# Fitting a helical minibinder to the loops of an HNH nuclease domain protein

How can a stiff helix grip a surface made largely of loops? The site on this target, an HNH nuclease domain-containing protein, mixes charged side chains and exposed backbone with patches of hydrophobic surface. A binder has to cover the greasy parts while offering new partners to any polar groups it cuts off from water.

Target sequence: MPRPDIGDVRAGLLTVKQAARIRGCKPKYLEQLVWQAVKADVLERDGACVICSRPDGVLDVHHRMARGSGGTSVAHIAFGMANLITLCREHHMWVEGNPDEAREHGWKLDHGDTLPADLEVLRFGATVRLFDDGSFLAVVA

The starting binder, 79 residues long: SEEELLAEVAKAKRKVEALLRRLEREEARLKAPSFTIESAIERVQKLLDYIDEAMKNGTRKQRKKVLRAAKAMLATFAQ

Structure prediction before any mutation:
Amino acid sequence: MPRPDIGDVRAGLLTVKQAARIRGCKPKYLEQLVWQAVKADVLERDGACVICSRPDGVLDVHHRMARGSGGTSVAHIAFGMANLITLCREHHMWVEGNPDEAREHGWKLDHGDTLPADLEVLRFGATVRLFDDGSFLAVVA
Amino acid sequence: SEEELLAEVAKAKRKVEALLRRLEREEARLKAPSFTIESAIERVQKLLDYIDEAMKNGTRKQRKKVLRAAKAMLATFAQ
């Protein structure tokens, strides 16, 4: 059988645990490979902190909807590019400390049935919807 | 080469400057203030400041980062 690739895990076709078993490796190792690939793609999409446009320094990749809520990783929450935005360290800390205001701009999402791709986010001063394939659509006011 | 990268950054800067002028014209046509367009103008202006610093004093890595950021900004507003 062909070895499962990072793409199958990102797409949710296999869980990390299932893919690691097929590959014969530790789940945590595979998860890190998947995360590094996703993080690289998000950084390439955004190029800078989406709040302040800073292109350098420490840039974090932030989950809009927290992956730790409920204790179980779901692929579109953990690895879906619609749920992920690039923030500088300063604004990453700000979002964590200011959740109500962050929610007003889509930088933080409550756990629920609504998919991150269906919820708008303020990105470089434009209101957009982000999609799991790395694309986005500007919302015309 | 370093000279080629600096030329690419300068080209991207001109495109971001054109975007800023477009946004300012759009703002001037509005009957009332818009938080969204004011925020976009501020973000584009901030990026231009980062580009200028990288061109003046930046390393190769910093210049690549501002080039990437400029392309992402331009793509955001191309829709």

All structures and binding outcomes here were predicted by a computational model, and none was measured in an experiment.

At the start, the binder's second helix lay along the target's Ile51–Pro55 loop and reached target His105. Its third helix and tail ran from target Glu44 and Asp46 past target Arg123 and Phe124 to target Phe136. A script chose the mutations and made each variant from the best design so far, called the template. Below, residues belong to the binder unless marked as the target's.

## 1. K46T

Lys46, in helix 2, only grazed target Cys52. Variant K46T was predicted to behave as an improved binder and became the template.

Threonine made similarly faint contact with target Cys52 and Ser53, so the contacts do not explain the gain. A short, neutral side chain may simply have been easier to accommodate beside the loop than a long, charged one.

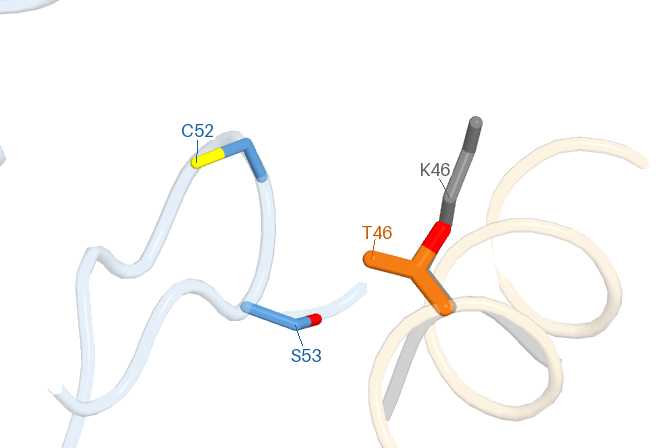
K46T beside target Cys52 and Ser53, with the old side chain in gray, the new one in orange and target residues in blue. Here and below, any dashes link polar atoms that lie close in one sampled model; the discussion ignores those that don't recur across predictions.

## 2. Y50H

Tyr50, one turn along helix 2, lay against target Arg54, Pro55 and Asp56. The model's output for Y50H was impaired binding, and tyrosine stayed.

Histidine touched only target Pro55, and Arg43 lost its hydrogen bond to the backbone of target Ile51. The smaller, more polar ring probably covered too little of the loop.

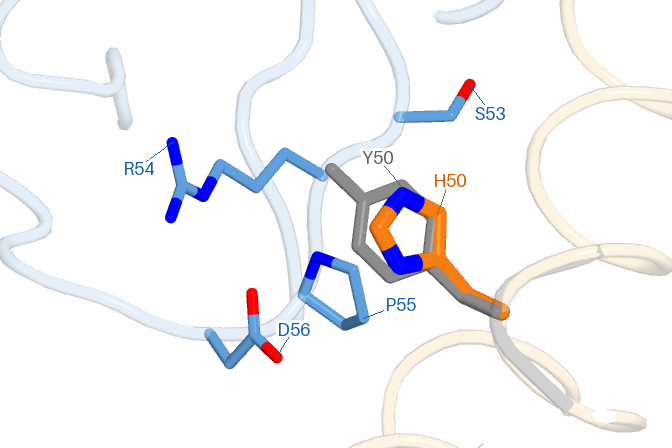
Y50H with target Ser53, Arg54, Pro55 and Asp56.

## 3. R43A/A78P

Arg43, in helix 2, hydrogen-bonded to the backbone of target Ile51, rested on target Cys52 and Phe124, and bonded through its own backbone to target Ser53. Ala78, in the tail, had no lasting contact. R43A/A78P was a large predicted improvement on the template, and both mutations were carried forward.

Ala43 kept the bond to target Ser53 and the contact with target Phe124, while Pro78 met target Ala138. Elsewhere, Phe35 and Thr36 reached target Leu122, and the Leu47 backbone gained a hydrogen bond to target Ser53. Removing the bulky arginine may have let helix 2 settle closer, and proline may have steadied the tail, but their shares could not be separated.

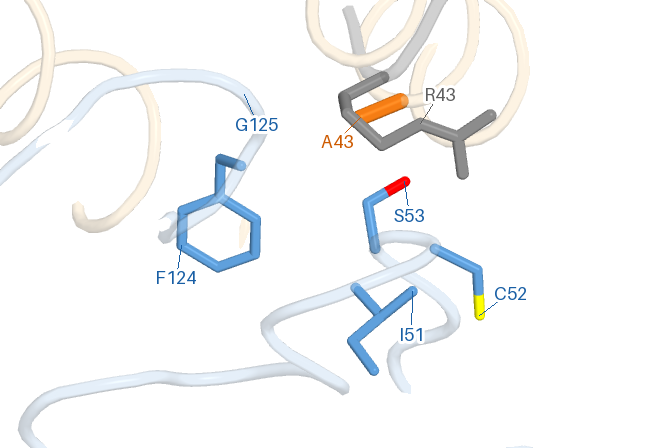
R43A with target Ile51, Cys52, Ser53, Phe124 and Gly125.

## 4. M73V/T76D

In helix 3, Met73 leaned on target Phe124 and Thr76 hydrogen-bonded to target Arg123. Computed binding showed essentially no change for M73V/T76D, so the template stood.

Valine still reached target Phe124. Asp76 formed a salt bridge with target Arg123 and touched target Ala126 and Val128, while Ala72 shifted from target Asp46 to target Phe124. The new charge pair may only have repaid the cost of taking water away from it, or the mutations may have offset each other.

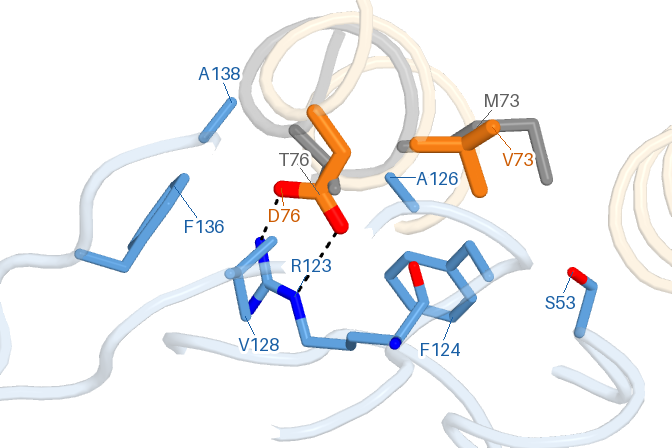
M73V/T76D with nearby target residues, including Arg123, Phe124, Ala126 and Val128.

## 5. T36P/A72S/F77H

Thr36, near the start of helix 2, touched target Leu122. Ala72 in helix 3 sat against target Asp46, and Phe77 in the tail against target Phe124 and Ala126. In the model, T36P/A72S/F77H behaved as an improved binder, and it became the template.

Pro36 stayed on target Leu122. Ser72 added hydrogen bonds to target Arg123 and to the backbone of target Arg45 and Asp46. His77 bonded to the backbone of target Phe124 while still touching target Ala126, and Thr76 now packed against target Arg123. Satisfying polar groups with little added bulk is a plausible explanation, though no single mutation can claim the gain.

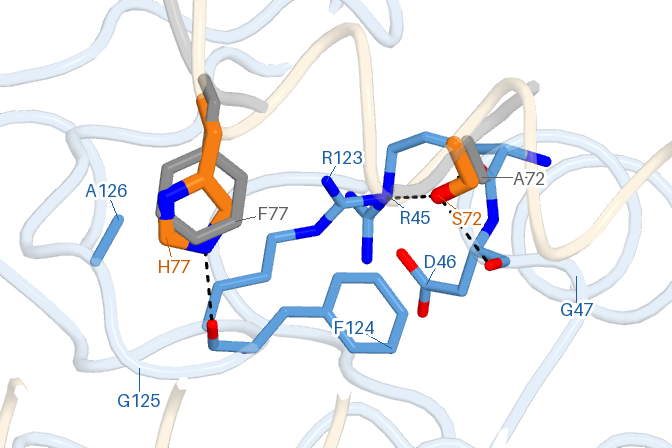
A72S/F77H with target residues including Arg45, Asp46, Arg123, Phe124 and Ala126.

## 6. A75K

Ala75, late in helix 3, rested on target Phe136. The model reported about the same binding for A75K, and alanine was retained.

Lysine touched the same ring and found no charged partner. Its hydrocarbon stem probably did the job of alanine's methyl group.

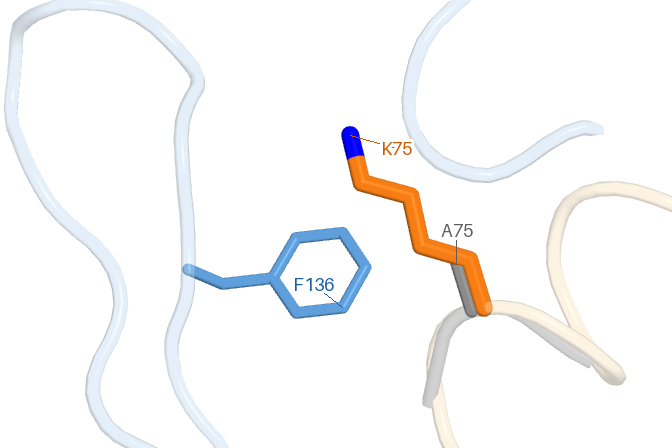
A75K beside target Phe136.

## 7. P36Q/Y50F

Pro36 contacted target Leu122, and Tyr50 covered target Arg54, Pro55 and Asp56. Against the target, P36Q/Y50F was predicted to be level with the template and was not adopted.

Gln36 kept the leucine contact and added a hydrogen bond to target Thr127, with no evident net benefit. Phe50 covered the same residues as tyrosine, suggesting that the ring mattered more than its hydroxyl.

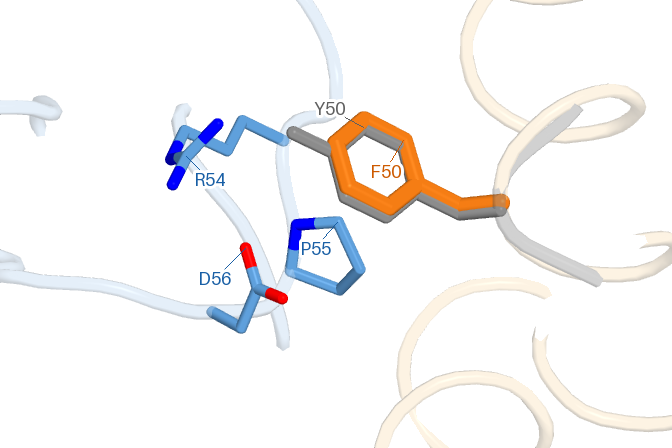
Y50F with target Arg54, Pro55 and Asp56.

## 8. T46I

Thr46 brushed target Cys52 and Ser53. The predicted change in binding for T46I was negligible, and threonine stayed.

Isoleucine sat more firmly on target Cys52. Both residues are neutral and branch near the backbone, so the earlier advantage over lysine probably did not depend on threonine's hydroxyl.

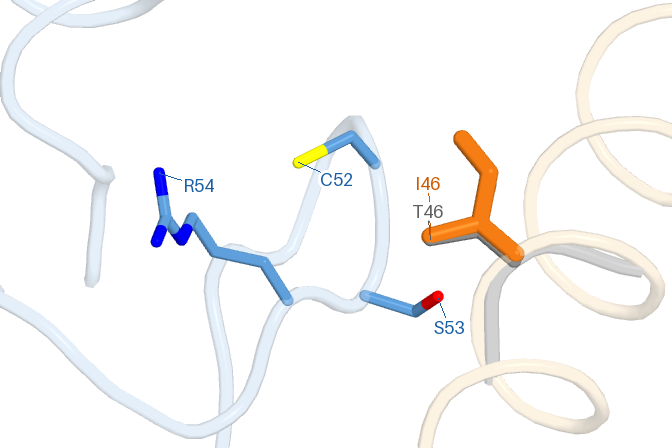
T46I with target Cys52, Ser53 and Arg54.

## 9. P36D

Pro36 lay against target Leu122. Variant P36D was modelled as equivalent to the template, which kept its proline.

Aspartate made the same contact, as threonine and glutamine had. This position probably remained exposed enough to water to accept quite different chemistries.

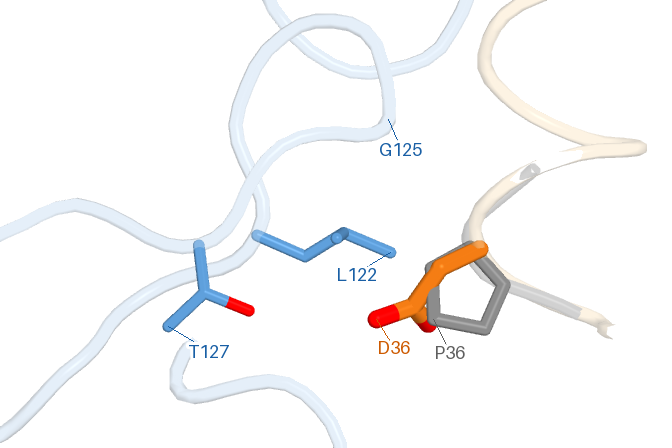
P36D with target Leu122, Gly125 and Thr127.

## 10. S72Y/M73V

Ser72 hydrogen-bonded to target Arg123 and the backbone of target Arg45 and Asp46, while Met73 touched target Phe124. The model returned severely impaired binding for S72Y/M73V, and it was discarded.

Tyr72 traded serine's hydrogen bonds for new ones to target Glu44, and Val73 stayed on target Phe124. Leu47 lost its backbone bond to target Ser53, and Ala75 left target Phe136. Since M73V had been tolerated alongside T76D, the bulky tyrosine is the likelier cause, although it was not tested alone.

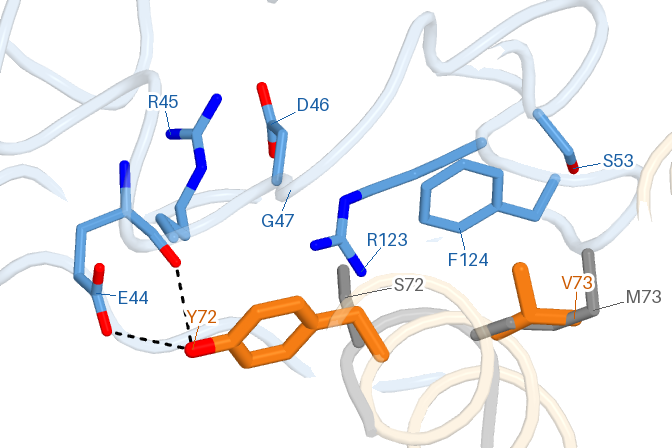
S72Y/M73V with target residues including Glu44, Arg45, Asp46, Arg123 and Phe124.

## 11. A40T/A43L/A69H

In helix 2, Ala40 sat on target Gly125 and the Ala43 backbone bonded to target Ser53. Ala69, in helix 3, skimmed target Gly47, Ala48 and Pro55. A40T/A43L/A69H was a large predicted regression, leaving the template unchanged.

Each new side chain gained contacts. Thr40 bonded to the backbone of target Gly125, Leu43 met target Cys52, Ser53 and Phe124, and His69 pressed on target Gly47, Ala48, Ser53 and Phe124. However, Phe35 lost target His105 and Leu122, and its neighbours found different partners. The combined bulk seems to have pushed helix 2 out of its seat.

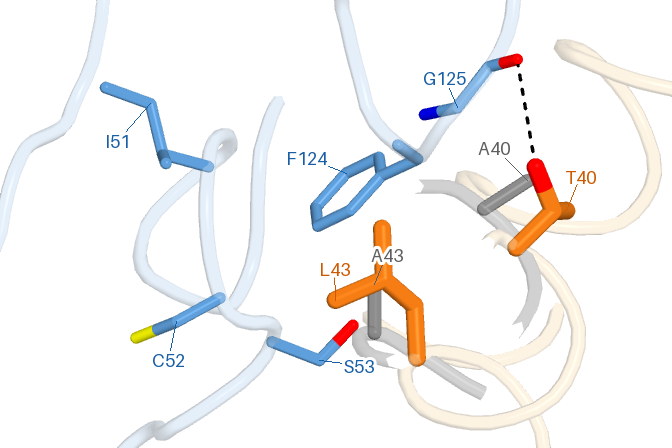
A40T/A43L with target Ile51, Cys52, Ser53, Phe124 and Gly125.

## 12. F35L/L47V

On helix 2, Phe35 nestled against target His105, Trp107 and Leu122, and the Leu47 backbone bonded to target Ser53. Computed binding fell sharply for F35L/L47V, and neither mutation was kept.

Leu35 had no stable contact, and both Val47 and Ala43 lacked the backbone bond to target Ser53. Leucine may have been a poor substitute for a flat ring among aromatic neighbours, and valine's branching may have disturbed the helix. Either or both could account for the loss.

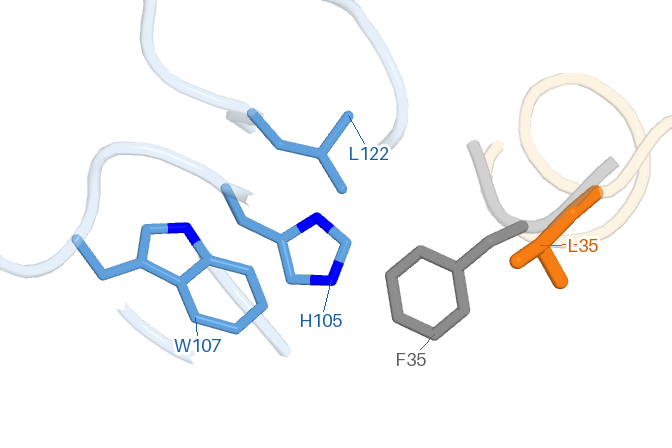
F35L with target His105, Trp107 and Leu122.

## 13. Y50W/R68M

Tyr50 spanned target Arg54 to Asp56. Arg68, in helix 3, lay against target Glu44 and Gly47 and formed a salt bridge with that glutamate. Variant Y50W/R68M was predicted to bind much like the template and was set aside.

Both replacements preserved the packing. The salt bridge disappeared, but Lys65 formed one with target Asp56, which may have compensated. A large aromatic ring again appeared sufficient at position 50.

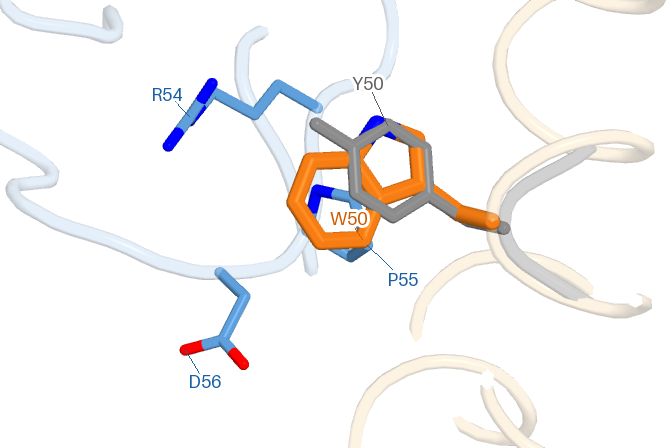
Y50W with target Arg54, Pro55 and Asp56.

## 14. S39E/L47H/H77D

Ser39, in helix 2, lightly touched target Ile51, Leu122 and Gly125. The Leu47 backbone bonded to target Ser53, and His77 bonded to the backbone of target Phe124 while touching target Ala126. The model indicated greatly impaired binding for S39E/L47H/H77D, so the template stood.

The binder could not be placed with confidence, leaving no new contacts to interpret. Acids near hydrophobic groups and backbone carbonyls could be costly, but that remains a guess.

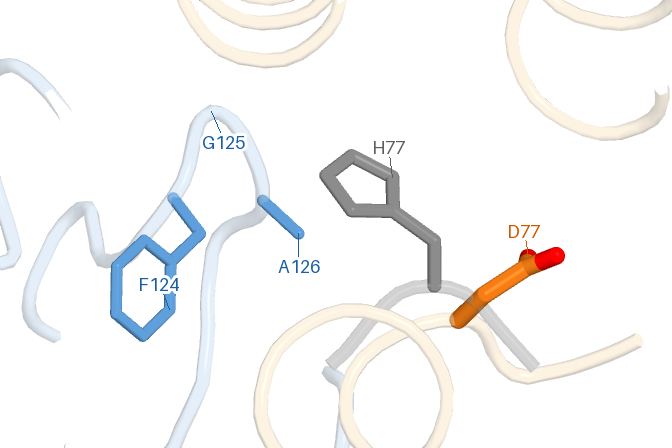
H77D with target Phe124, Gly125 and Ala126.

## 15. K65H/A69S/S72T

Along helix 3, Lys65 and Ala69 made only glancing contact around target Gly47 and Pro55, while Ser72 bonded to target Arg45, Asp46 and Arg123. K65H/A69S/S72T was predicted to be a large step back from the template and was dropped.

His65 gained a hydrogen bond to the backbone of target Gly47, which Ser69 hardly touched. Thr72 made none of serine's hydrogen bonds, and Leu47 lost its bond to target Ser53. Even slight extra bulk at 69 or 72 may have been too much, though the mutations were not separated.

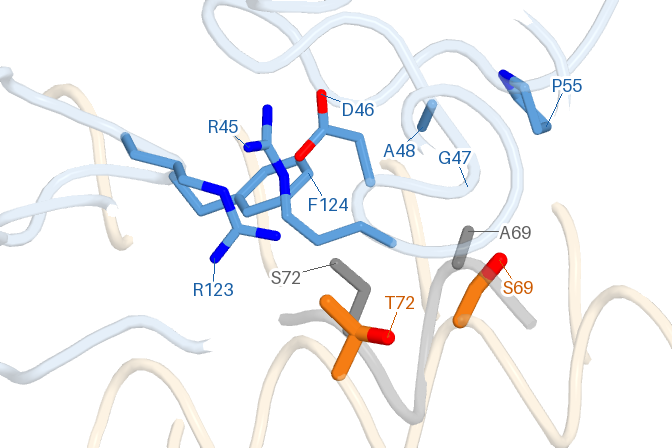
A69S/S72T with target residues including Arg45, Asp46, Gly47, Pro55 and Arg123.

## 16. A69R

Ala69 sat just within reach of target Gly47, Ala48 and Pro55. The computed change for A69R was a steep decrease in binding, and alanine stayed.

Arginine hydrogen-bonded to target Ser53 and lay on target Pro55. Meanwhile Leu47 lost its own bond to that serine, and Tyr50 lost target Arg54 and Asp56. The long side chain apparently intruded where helix 2 met the loop. Alanine, despite touching so little, was probably valuable for the room it left.

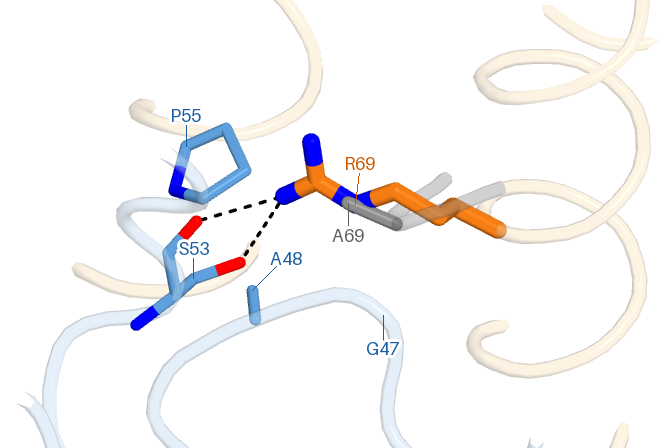
A69R with target Gly47, Ala48, Ser53 and Pro55.

## 17. R68V/A69M/S72M

Arg68 paired with target Glu44, Ala69 lay near target Gly47, Ala48 and Pro55, and Ser72 bonded to target Arg45, Asp46 and Arg123. Variant R68V/A69M/S72M behaved in the model as a heavily compromised binder and was not kept.

Val68 had no persistent contact, while Met69 touched target Pro55 and Met72 touched target Phe124. The salt bridge and serine's hydrogen bonds were gone, as was the Leu47 bond to target Ser53. Hydrophobic bulk seems to have been a poor exchange for a close polar fit.

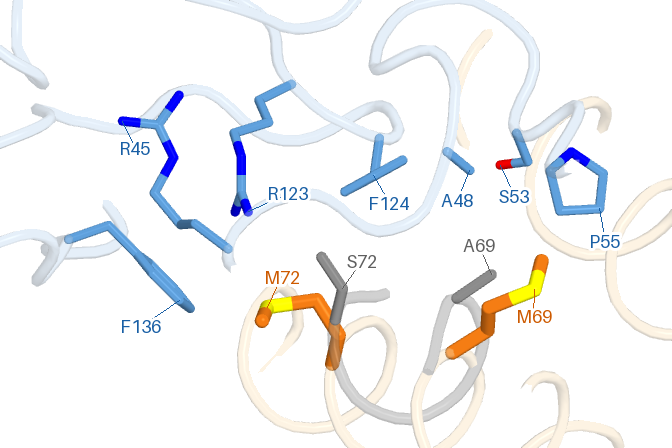
A69M/S72M with target residues including Arg45, Ser53, Pro55, Arg123 and Phe124.

## The final design

The best design was variant 5, carrying K46T/R43A/A78P/T36P/A72S/F77H. It was predicted to bind far better than the starting binder, with a confidently modelled interface.

Final sequence: SEEELLAEVAKAKRKVEALLRRLEREEARLKAPSFPIESAIEAVQTLLDYIDEAMKNGTRKQRKKVLRAAKSMLATHPQ

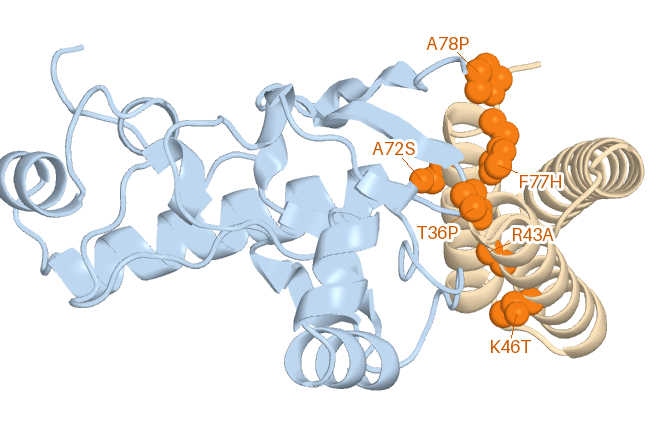
The final complex, with the target in pale blue, the binder in pale orange and side chains that differ from the start as orange spheres.

## What this target wants from a binder

The predictions favored an aromatic ring at each end of helix 2's contact face. Phe35 met target His105, Trp107 and Leu122, while position 50 covered target Arg54 to Asp56. Tyrosine, phenylalanine and tryptophan all appeared acceptable at 50, but histidine did not. Between the rings, they favored alanine at 40 and 43, alanine at 69 on the neighbouring helix, and threonine or isoleucine at 46. In this close fit, the backbones of Ala43 and Leu47 bonded to target Ser53.

On helix 3 and the tail, the favored design used compact polar groups: Ser72 for target Arg45, Asp46 and Arg123, Thr76 for that same arginine, and His77 for the backbone of target Phe124. Met73 and Pro78 supplied packing. Positions 36 and 75 tolerated substitution, and the Arg68 salt bridge was dispensable in one combination.

The predictions argue against enlarging 69 or 72, adding bulk around 40 and 43, or replacing Phe35 and Leu47, although most of that evidence came from combined mutations. At this site, extra contacts did not make up for disturbing the fit of helix 2 against the target.